# Fitting a Nanobody to a Greasy Patch Among Arginines

A phenylalanine on a helix gives this site its character: a flat, greasy ring with a leucine beside it and arginines close by. A binder here has to satisfy oil and positive charge at once. The target is a DUF4286 family protein from the Bacteroidota/Chlorobiota group, and the binder is a nanobody, which reaches it mainly through its three variable loops, CDR1 to CDR3.

Target sequence: MTIYEVTINIQQDAATEYEAWLREHIGQMLQLQGFLSATWTTAEEAEGGTVTHCVHYFLRDRDALQHYFLHHAEAMRQEGVRLFGGKFTATRRVLNVKEQW

Starting nanobody: QVKLEESGGGLVQAGRSLRLSCAASEHSVDFLLVGWFRQAPGKERESVAVIDWERGRTSYADSVKGRFTISRDNAKKTLYLQMNSLKPEDTAVYYCAAVPYDDLDGISWGQGTQVTVSS

A model of the two together, with the target as the first chain:
């Protein structure tokens, strides 16, 4: 099982609109092949007038994530940039689950 | 940003072989995925072959299975496409593609190399 992590810092003045959009966006991501579930968190600490969101998408395997990048990633990224460009930053990681207790 | 440079294209008779190369030697970060795509005149760009950079697992378009082989040299950060039994319908611009771990925003593309297969 592979985790696709997206960490977003969004400016406070767009935080409410971003949250509503992100909720819908996560639902769209979960319709994609091989996306099993998501955990959406926010950080308790603030960073320079921003709100930090972290979404962990749980994917069946690396092949599902590679399929996402081949077919969907550009379109999904561009949607957020179109609506909120200039007000957020995003960083992304690929994590492999070693164990779960 | 990764810089991708393709080479090895050219004019070749049907039934012959070519080997394409794609260099990313100036890039220090590994890749989630690399591959070759192609675009024939008047058609959309299509995936030809992809390889999981870390694990070596490959996937091919049905039209090239058994004829094309993708490989990589991790030390040289170089991707290869061995194209055997070439057909006129393989005529296209071939693009190197990569998803580096330091830029997971989408696919990074090379400039492309022309492959022309004459009958």
């Amino acid at each position: 099982m592979t985790i696709y992590e997206v960490t977003i810092n969004i400016q406070q003045d767009a935080a409410t609109e971003y949250e509503a959009w992100l909720r819908e966006h996560i639902g769209q991501m979960l319709q994609l092949q091989g996306f099993l579930s998501a955990t959406w968190t926010t950080a308790e600490e603030a960073e320079g007038g921003t709100v930090t969101h972290c979404v962990h998408y749980f994917l069946r395997d690396r092949d599902a994530l590679q399929h996402y990048f081949l077919h969907h990633a550009e379109a999904m990224r561009q949607e957020g940039v179109r609506l909120f460009g200039g007000k957020f930053t995003a960083t992304r990681r690929v994590l492999n689950v070693k164990e779960q207790w | 940003q990764v810089k991708l440079e393709e080479s090895g294209g050219g004019l070749v008779q049907a039934g012959r072989s070519l080997r394409l190369s794609c260099a990313a030697s100036e890039h220090s970060v590994d890749f989630l995925l690399v591959g070759w795509f192609r675009q024939a005149p008047g058609k959309e760009r299509e995936s030809v072959a992809v390889i999981d950079w870390e694990r070596g697992r490959t996937s091919y378009a049905d039209s090239v299975k058994g004829r094309f082989t993708i490989s990589r040299d991790n030390a040289k950060k170089t991707l290869y496409l061995q194209m055997n039994s070439l057909k006129p319908e393989d005529t296209a611009v071939y693009y190197c593609a990569a998803v580096p771990y330091d830029d997971l925003d989408g696919i990074s593309w090379g400039q492309g190399t022309q492959v022309t297969v004459s009958s």

Residues are numbered sequentially along each chain, not by an antibody scheme. The phenylalanine is the target's Phe69; its neighbours include Leu70, Arg62, Gln66 and Arg77 on helices, and Arg92 and Arg93 on a strand. At the start, the binder's Leu32, Val99, Leu104 and Ile107 touch Phe69, while its Asp52 and Glu54 pair with Arg62.

Structures and binding changes alike are computed here, not measured. Each trial alters the parent sequence, meaning the best design so far, and a change is kept only if the prediction improves.

## p.Asp52Tyr

Can an aromatic ring replace the acid at position 52 in CDR2? Predicted affinity decreases sharply, so the parent sequence stays. Asp52 forms a salt bridge with the target's Arg62 and a hydrogen bond to its Gln66. With Tyr52, the model finds no reliable binding pose. A likely reason is that tyrosine is bulkier and has no negative charge to offer the arginine.

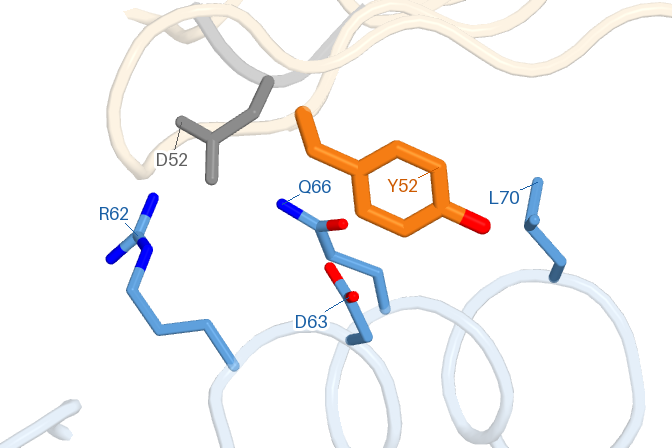
p.Asp52Tyr, laid onto the parent pose, near the target's Arg62, Asp63, Gln66 and Leu70; old side chain gray, new one orange, target residues blue. These views use one predicted model apiece and draw its polar contacts as dashes; the text goes by what most predictions agree on, which may be fewer bonds.

## p.Asp52Asn + p.Leu104Phe

What if position 52 keeps its size but loses its charge, while Leu104 in CDR3 becomes aromatic? The pair brings a large predicted loss and is not kept. Asp52 holds Arg62 and Gln66; Leu104 lies against the target's Phe69, Arg92 and Arg93. No trustworthy pose remains for either new residue. Asparagine cannot form the salt bridge, which may contribute, but the trial cannot divide the blame.

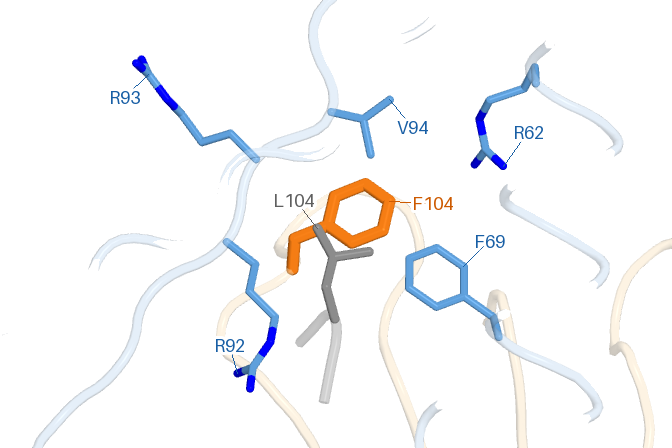
p.Leu104Phe beside the target's Arg62, Phe69, Arg92, Arg93 and Val94.

## p.Tyr101Phe

Does the hydroxyl on Tyr101, in CDR3, matter? Removing it is predicted to improve binding, and Phe101 joins the parent sequence. Tyr101 makes a hydrogen bond to the target's Arg62 and touches Val94. Phe101 gives up that bond but rests against both residues. The ring may suit this spot better without a polar group to satisfy, although the contacts alone don't prove it.

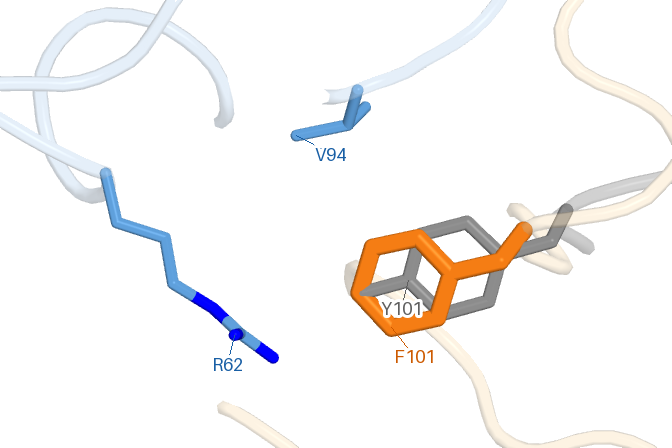
p.Tyr101Phe with the target's Arg62 and Val94.

## p.Glu54Trp + p.Asp105Gln

Could two acids give way, one to a large aromatic in CDR2 and the other to a neutral amide in CDR3? Together they are predicted to impair binding severely, and the parent sequence is unchanged. Glu54 has a salt bridge with the target's Arg62, whereas Trp54 finds no lasting contact. Asp105 pairs with Arg92 and makes a backbone hydrogen bond to Arg77; Gln105 only rests against Arg77. Losing two negative charges beside arginines is a plausible cause, with the shares unknown.

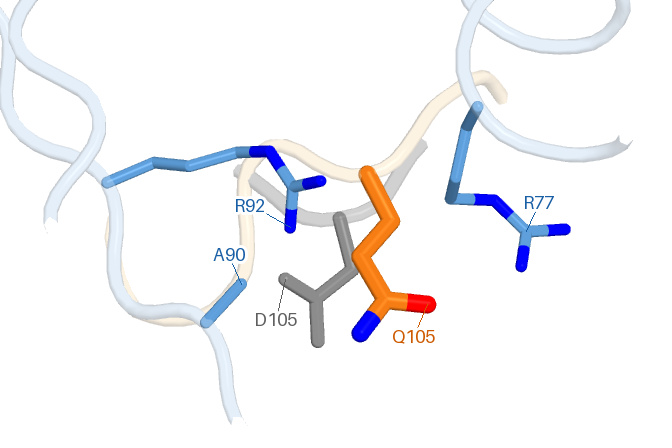
p.Asp105Gln near the target's Arg77, Ala90 and Arg92.

## p.Leu33Ile + p.Val99Thr

How much do two modest changes of shape and polarity matter, one in CDR1 and one in CDR3? The predicted loss is large, and neither substitution is carried forward. Leu33 touches the target's Gln66 and Leu70; Ile33 meets Leu65, Gln66 and Phe69 instead. Thr99 still reaches Phe69, as Val99 does. Yet the whole pose shifts, and the binder's Leu32 loses its contacts with Leu65 and Gln66, including a backbone hydrogen bond. New contacts from Ser47 and Arg57 evidently don't compensate. Which substitution moves the pose is unclear.

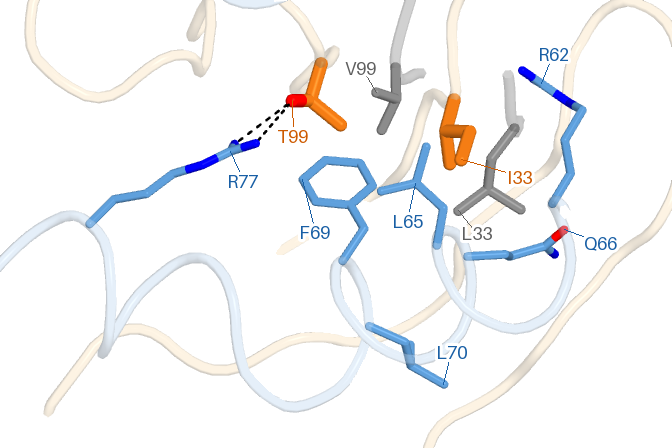
p.Leu33Ile + p.Val99Thr around the target's Arg62, Leu65, Gln66, Phe69, Leu70 and Arg77.

## p.Leu104Ile

Will a side chain of the same size and greasiness serve at position 104 in CDR3? Predicted affinity falls steeply, and leucine stays. Leu104 touches the target's Phe69, Arg92, Arg93 and Val94, but the isoleucine version yields no dependable pose. Since only the branching differs, shape is the natural suspect.

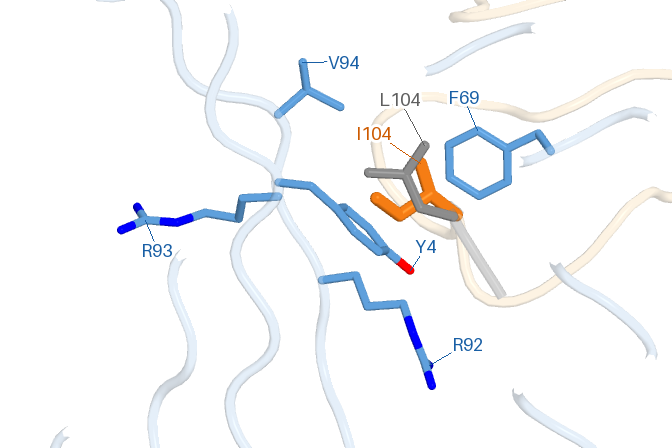
p.Leu104Ile near the target's Tyr4, Phe69, Arg92, Arg93 and Val94.

## p.Gly106Tyr

Is there room for a large ring at position 106, a CDR3 glycine? This trial ends in a large predicted loss, leaving the parent sequence as it was. Gly106 only grazes the target's Phe69, and Tyr106 makes no more than slight contact with Arg77. Leu104 gains a backbone hydrogen bond to Arg77, while Phe101 loses its contact with Arg62. Tyrosine's bulk may disturb the loop, but these contacts don't fully explain so large a drop.

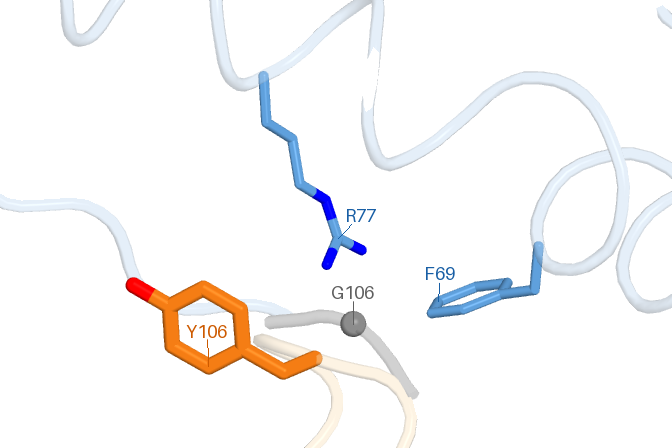
p.Gly106Tyr with the target's Phe69 and Arg77.

## p.Asp105Gly

What happens when Asp105, in CDR3, loses its side chain altogether? Binding is predicted to suffer badly, so the aspartate remains. It has a salt bridge with the target's Arg92 and a backbone hydrogen bond to Arg77. With Gly105 the model no longer settles on a pose. Loss of the negative charge is a reasonable explanation in this parent sequence.

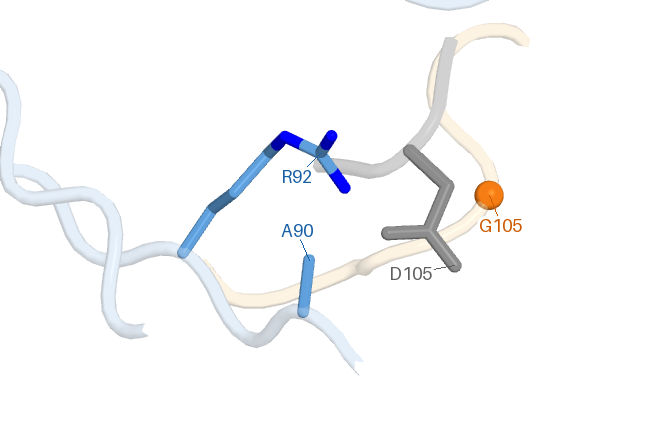
p.Asp105Gly, laid onto the parent pose, near the target's Ala90 and Arg92.

## p.Leu32Phe + p.Leu33Val

Can CDR1 trade two leucines for a larger aromatic and a smaller aliphatic? Predicted affinity increases, and both substitutions enter the parent sequence. Leu32 touches the target's Leu65, Gln66 and Phe69; Phe32 keeps these, adds Arg62 and Val94, and retains the backbone hydrogen bond to Gln66. Val33 still meets Gln66 and Leu70. Phe101 loses its contacts with Arg62 and Val94, while Asp52 no longer sits near the like-charged Asp63. The broader reach of Phe32 probably helps, though the two substitutions are not separated.

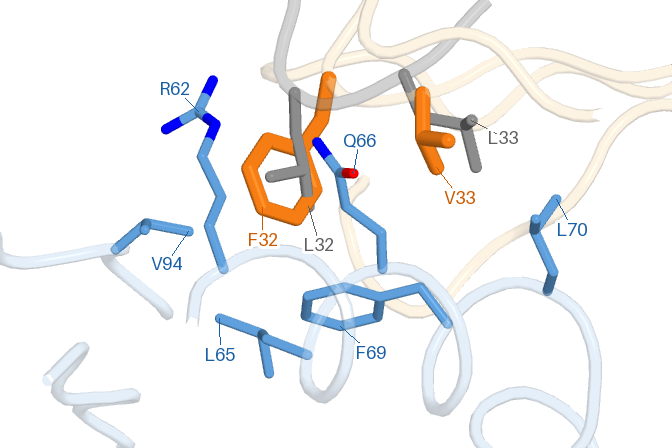
p.Leu32Phe + p.Leu33Val around the target's Arg62, Leu65, Gln66, Phe69, Leu70 and Val94.

## p.Val33Ser + p.Asp52Thr

Would small hydroxyl side chains work at positions 33 in CDR1 and 52 in CDR2? The pair is predicted to impair binding heavily, and both are dropped. Val33 rests on the target's Gln66 and Leu70, and Asp52 holds Arg62 and Gln66. Neither replacement has a credible pose. Serine is a poor partner for leucine, and threonine has no charge for arginine, so either could be responsible.

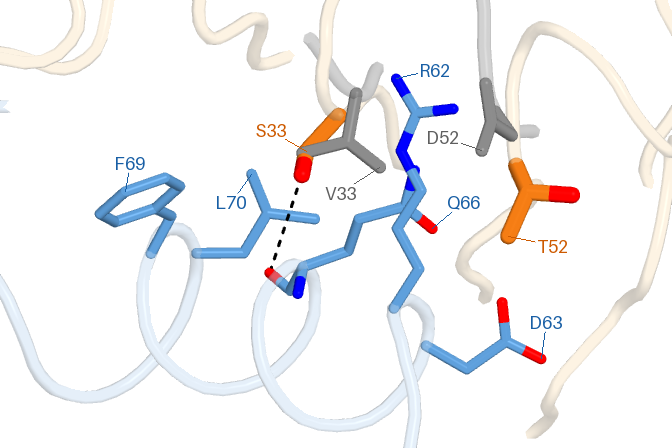
p.Val33Ser + p.Asp52Thr near the target's Arg62, Asp63, Gln66, Phe69 and Leu70.

## p.Arg55Gln + p.Val99Ile

Arg55, in CDR2, sits close to the target's Arg62, two like charges together. Does neutralizing it help, with Val99 in CDR3 enlarged at the same time? The model predicts a loss, a plain one, and the parent sequence holds. Gln55 still touches Arg62, and Ile99 still touches Phe69. Phe101 even regains Val94, but the neighbouring Glu54 loses its salt bridge with Arg62. That lost bridge may outweigh any relief from repulsion, though its cause can't be assigned to one substitution.

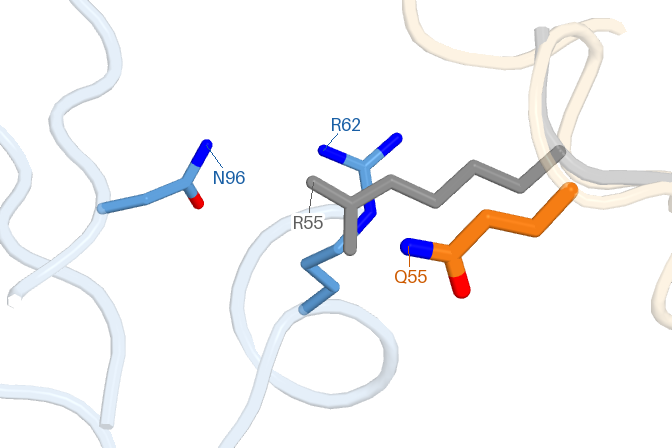
p.Arg55Gln beside the target's Arg62 and Asn96.

## p.Asp105Gly on the Phe32/Val33 parent

Does the glycine tried earlier at position 105 behave the same now that CDR1 has changed? This time it brings a predicted gain, and Gly105 is carried forward. In the current parent sequence, Asp105 forms salt bridges with the target's Arg77 and Arg92. Gly105 merely brushes that area, but the binder's Asp103 gains a salt bridge with Arg77. A nearby acid thus partly replaces the lost charge. Why the same substitution failed in the earlier background is not settled by the contacts.

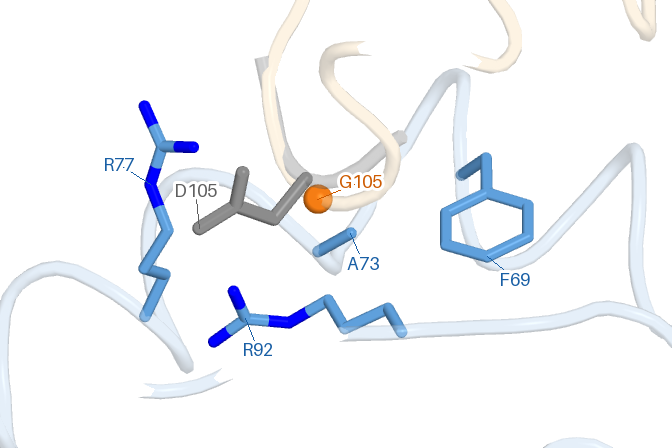
p.Asp105Gly near the target's Phe69, Ala73, Arg77 and Arg92.

## p.Val33Met

Can CDR1 position 33 take a longer, flexible greasy chain? Predicted affinity decreases greatly, and valine stays. Met33 touches the target's Gln66 and Leu70, just as Val33 does. The damage appears around it: Phe32 loses its backbone hydrogen bond to Gln66, Phe37 its contact with His71, and Asp52 its packing on Gln66. Methionine's extra length may push these neighbours out of place.

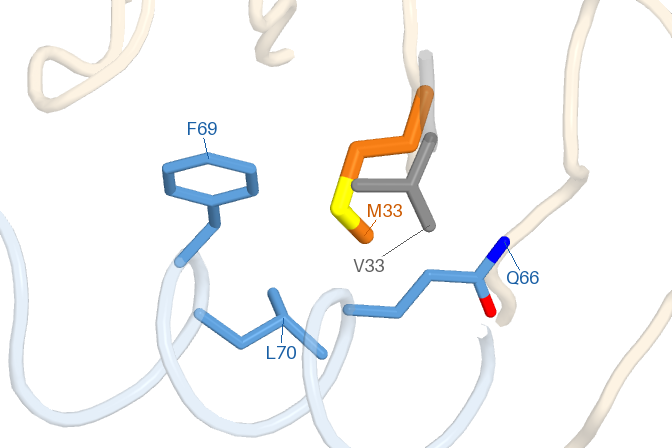
p.Val33Met with the target's Gln66, Phe69 and Leu70.

## p.Phe32Tyr

What does a hydroxyl do to the CDR1 ring at position 32? Predicted affinity is essentially unchanged, so Phe32 is retained. Tyr32 still lies against the target's Arg62, Gln66, Phe69 and Val94, but loses Leu65 and the backbone hydrogen bond to Gln66. The shared aromatic ring probably accounts for most of what this position contributes.

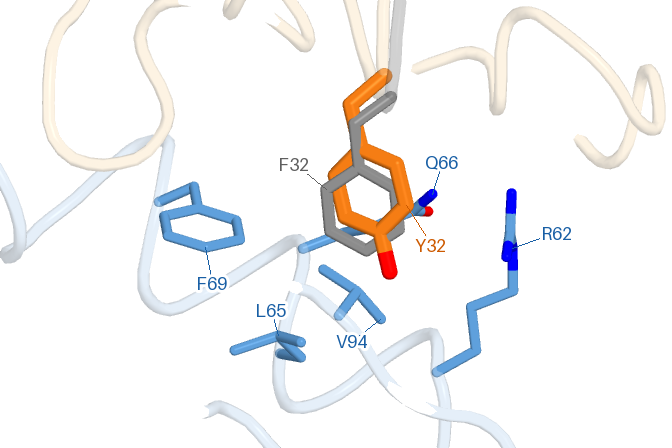
p.Phe32Tyr near the target's Arg62, Leu65, Gln66, Phe69 and Val94.

## p.Gly105Ile

Would a greasy side chain fill the space at position 105 in CDR3? It is predicted to impair binding, and glycine stays. Ile105 makes fuller contact with the target's Arg77 and Arg92 than Gly105 does, yet Asp103 loses its salt bridge with Arg77. An uncharged side chain beside arginines seems a poor exchange for that bridge.

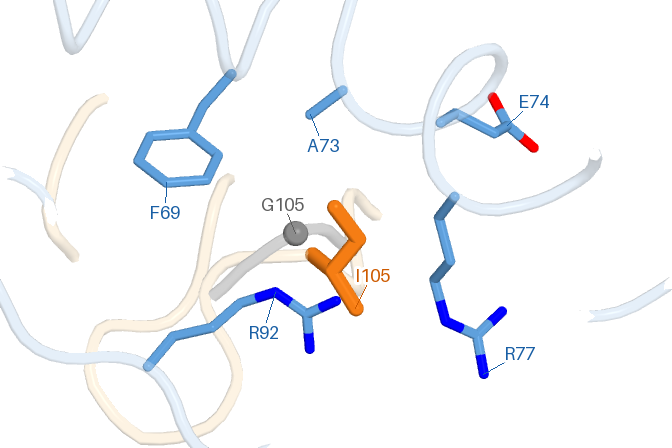
p.Gly105Ile near the target's Phe69, Ala73, Glu74, Arg77 and Arg92.

## p.Val50Ile + p.Val99Ala

What if one valine grows, in CDR2, while another shrinks, in CDR3? The result is a large predicted loss, and both valines remain. Ile50 keeps the contact with the target's Leu70, but Ala99 hardly reaches Phe69, where Val99 rests firmly. Trp109 gains a hydrogen bond to Glu74, without rescuing the design. The smaller alanine may leave Phe69 poorly covered, though p.Val50Ile could also contribute.

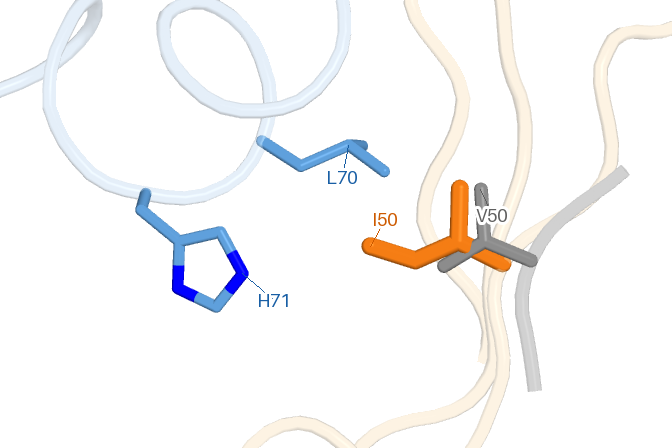
p.Val50Ile near the target's Leu70 and His71.

## p.Arg57Gly + p.Asp103Ser

How does the binder fare without two of its charges, one in CDR2 and one in CDR3? Predicted affinity decreases, and the parent sequence is kept. Arg57 has a salt bridge with the target's Asp63, and Asp103 has one with Arg77. Gly57 makes no stable contact, and Ser103 only skims Arg77. Both lost charge pairs fit the decline, but their weights can't be told apart.

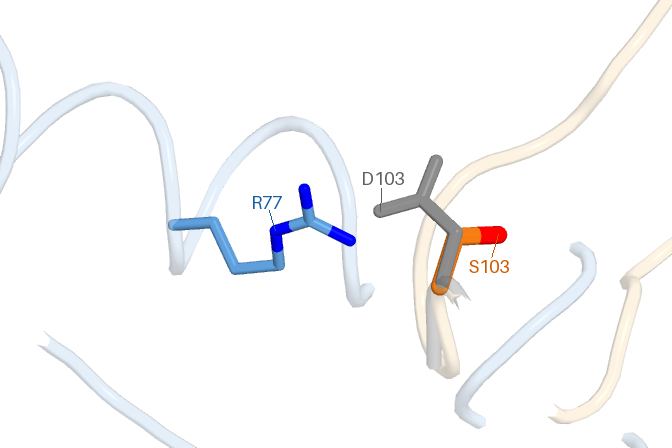
p.Asp103Ser with the target's Arg77.

## p.Val33His + p.Leu104Tyr

Can two greasy positions, 33 in CDR1 and 104 in CDR3, accept more polar rings? Binding is predicted to be much weaker, and neither is adopted. Val33 covers the target's Gln66 and Leu70; Leu104 covers Phe69, Arg92 and Arg93. The model offers no convincing pose for His33 or Tyr104. Size and polarity change at both places, so the cause stays open.

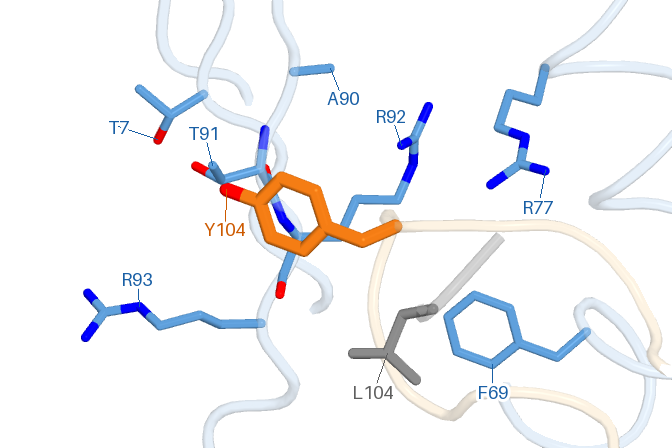
p.Leu104Tyr, laid onto the parent pose, near the target's Thr7, Phe69, Arg77, Ala90, Thr91, Arg92 and Arg93.

## The final design

The best design carries p.Leu32Phe + p.Leu33Val + p.Tyr101Phe + p.Asp105Gly, and its predicted affinity is far above that of the starting nanobody.

Final nanobody: QVKLEESGGGLVQAGRSLRLSCAASEHSVDFFVVGWFRQAPGKERESVAVIDWERGRTSYADSVKGRFTISRDNAKKTLYLQMNSLKPEDTAVYYCAAVPFDDLGGISWGQGTQVTVSS

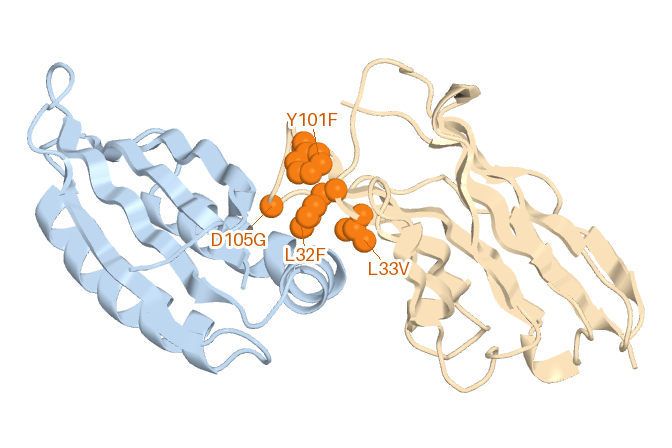
The whole final complex, target pale blue and binder pale orange, with the side chains that differ from the start as orange spheres.

## What this target wants from a binder

The predictions favor a greasy centre flanked by well-placed acids. At position 32, an aromatic ring suits the patch around the target's Gln66 and Phe69; phenylalanine and tyrosine score alike. Position 33 favors compact valine over Leu70: methionine alone fails, and isoleucine, serine and histidine fail in pairs. Leu104 looks exacting, since isoleucine alone is costly and both aromatic replacements fail in company. Val99 is best left alone too, though it was only ever changed alongside another residue.

For charge, the target's Arg62 wants acids. Asp52 has the clearest support, and Glu54 fits the same pattern with less certainty. Asp103 facing Arg77 and Arg57 facing Asp63 also look worth keeping, but they were only removed together.

Some positions want less. Phenylalanine beats tyrosine at 101, even though Phe101 has no listed contact in the final complex. Glycine is favored at 106 over tyrosine, and at 105 only once CDR1 has changed. That reversal is the broadest lesson: a substitution's predicted value belongs to its background, so a rejected one can merit another trial after its surroundings change. What to avoid is uncharged replacements for the acids facing Arg62, and bulk or polarity forced into the snug greasy positions.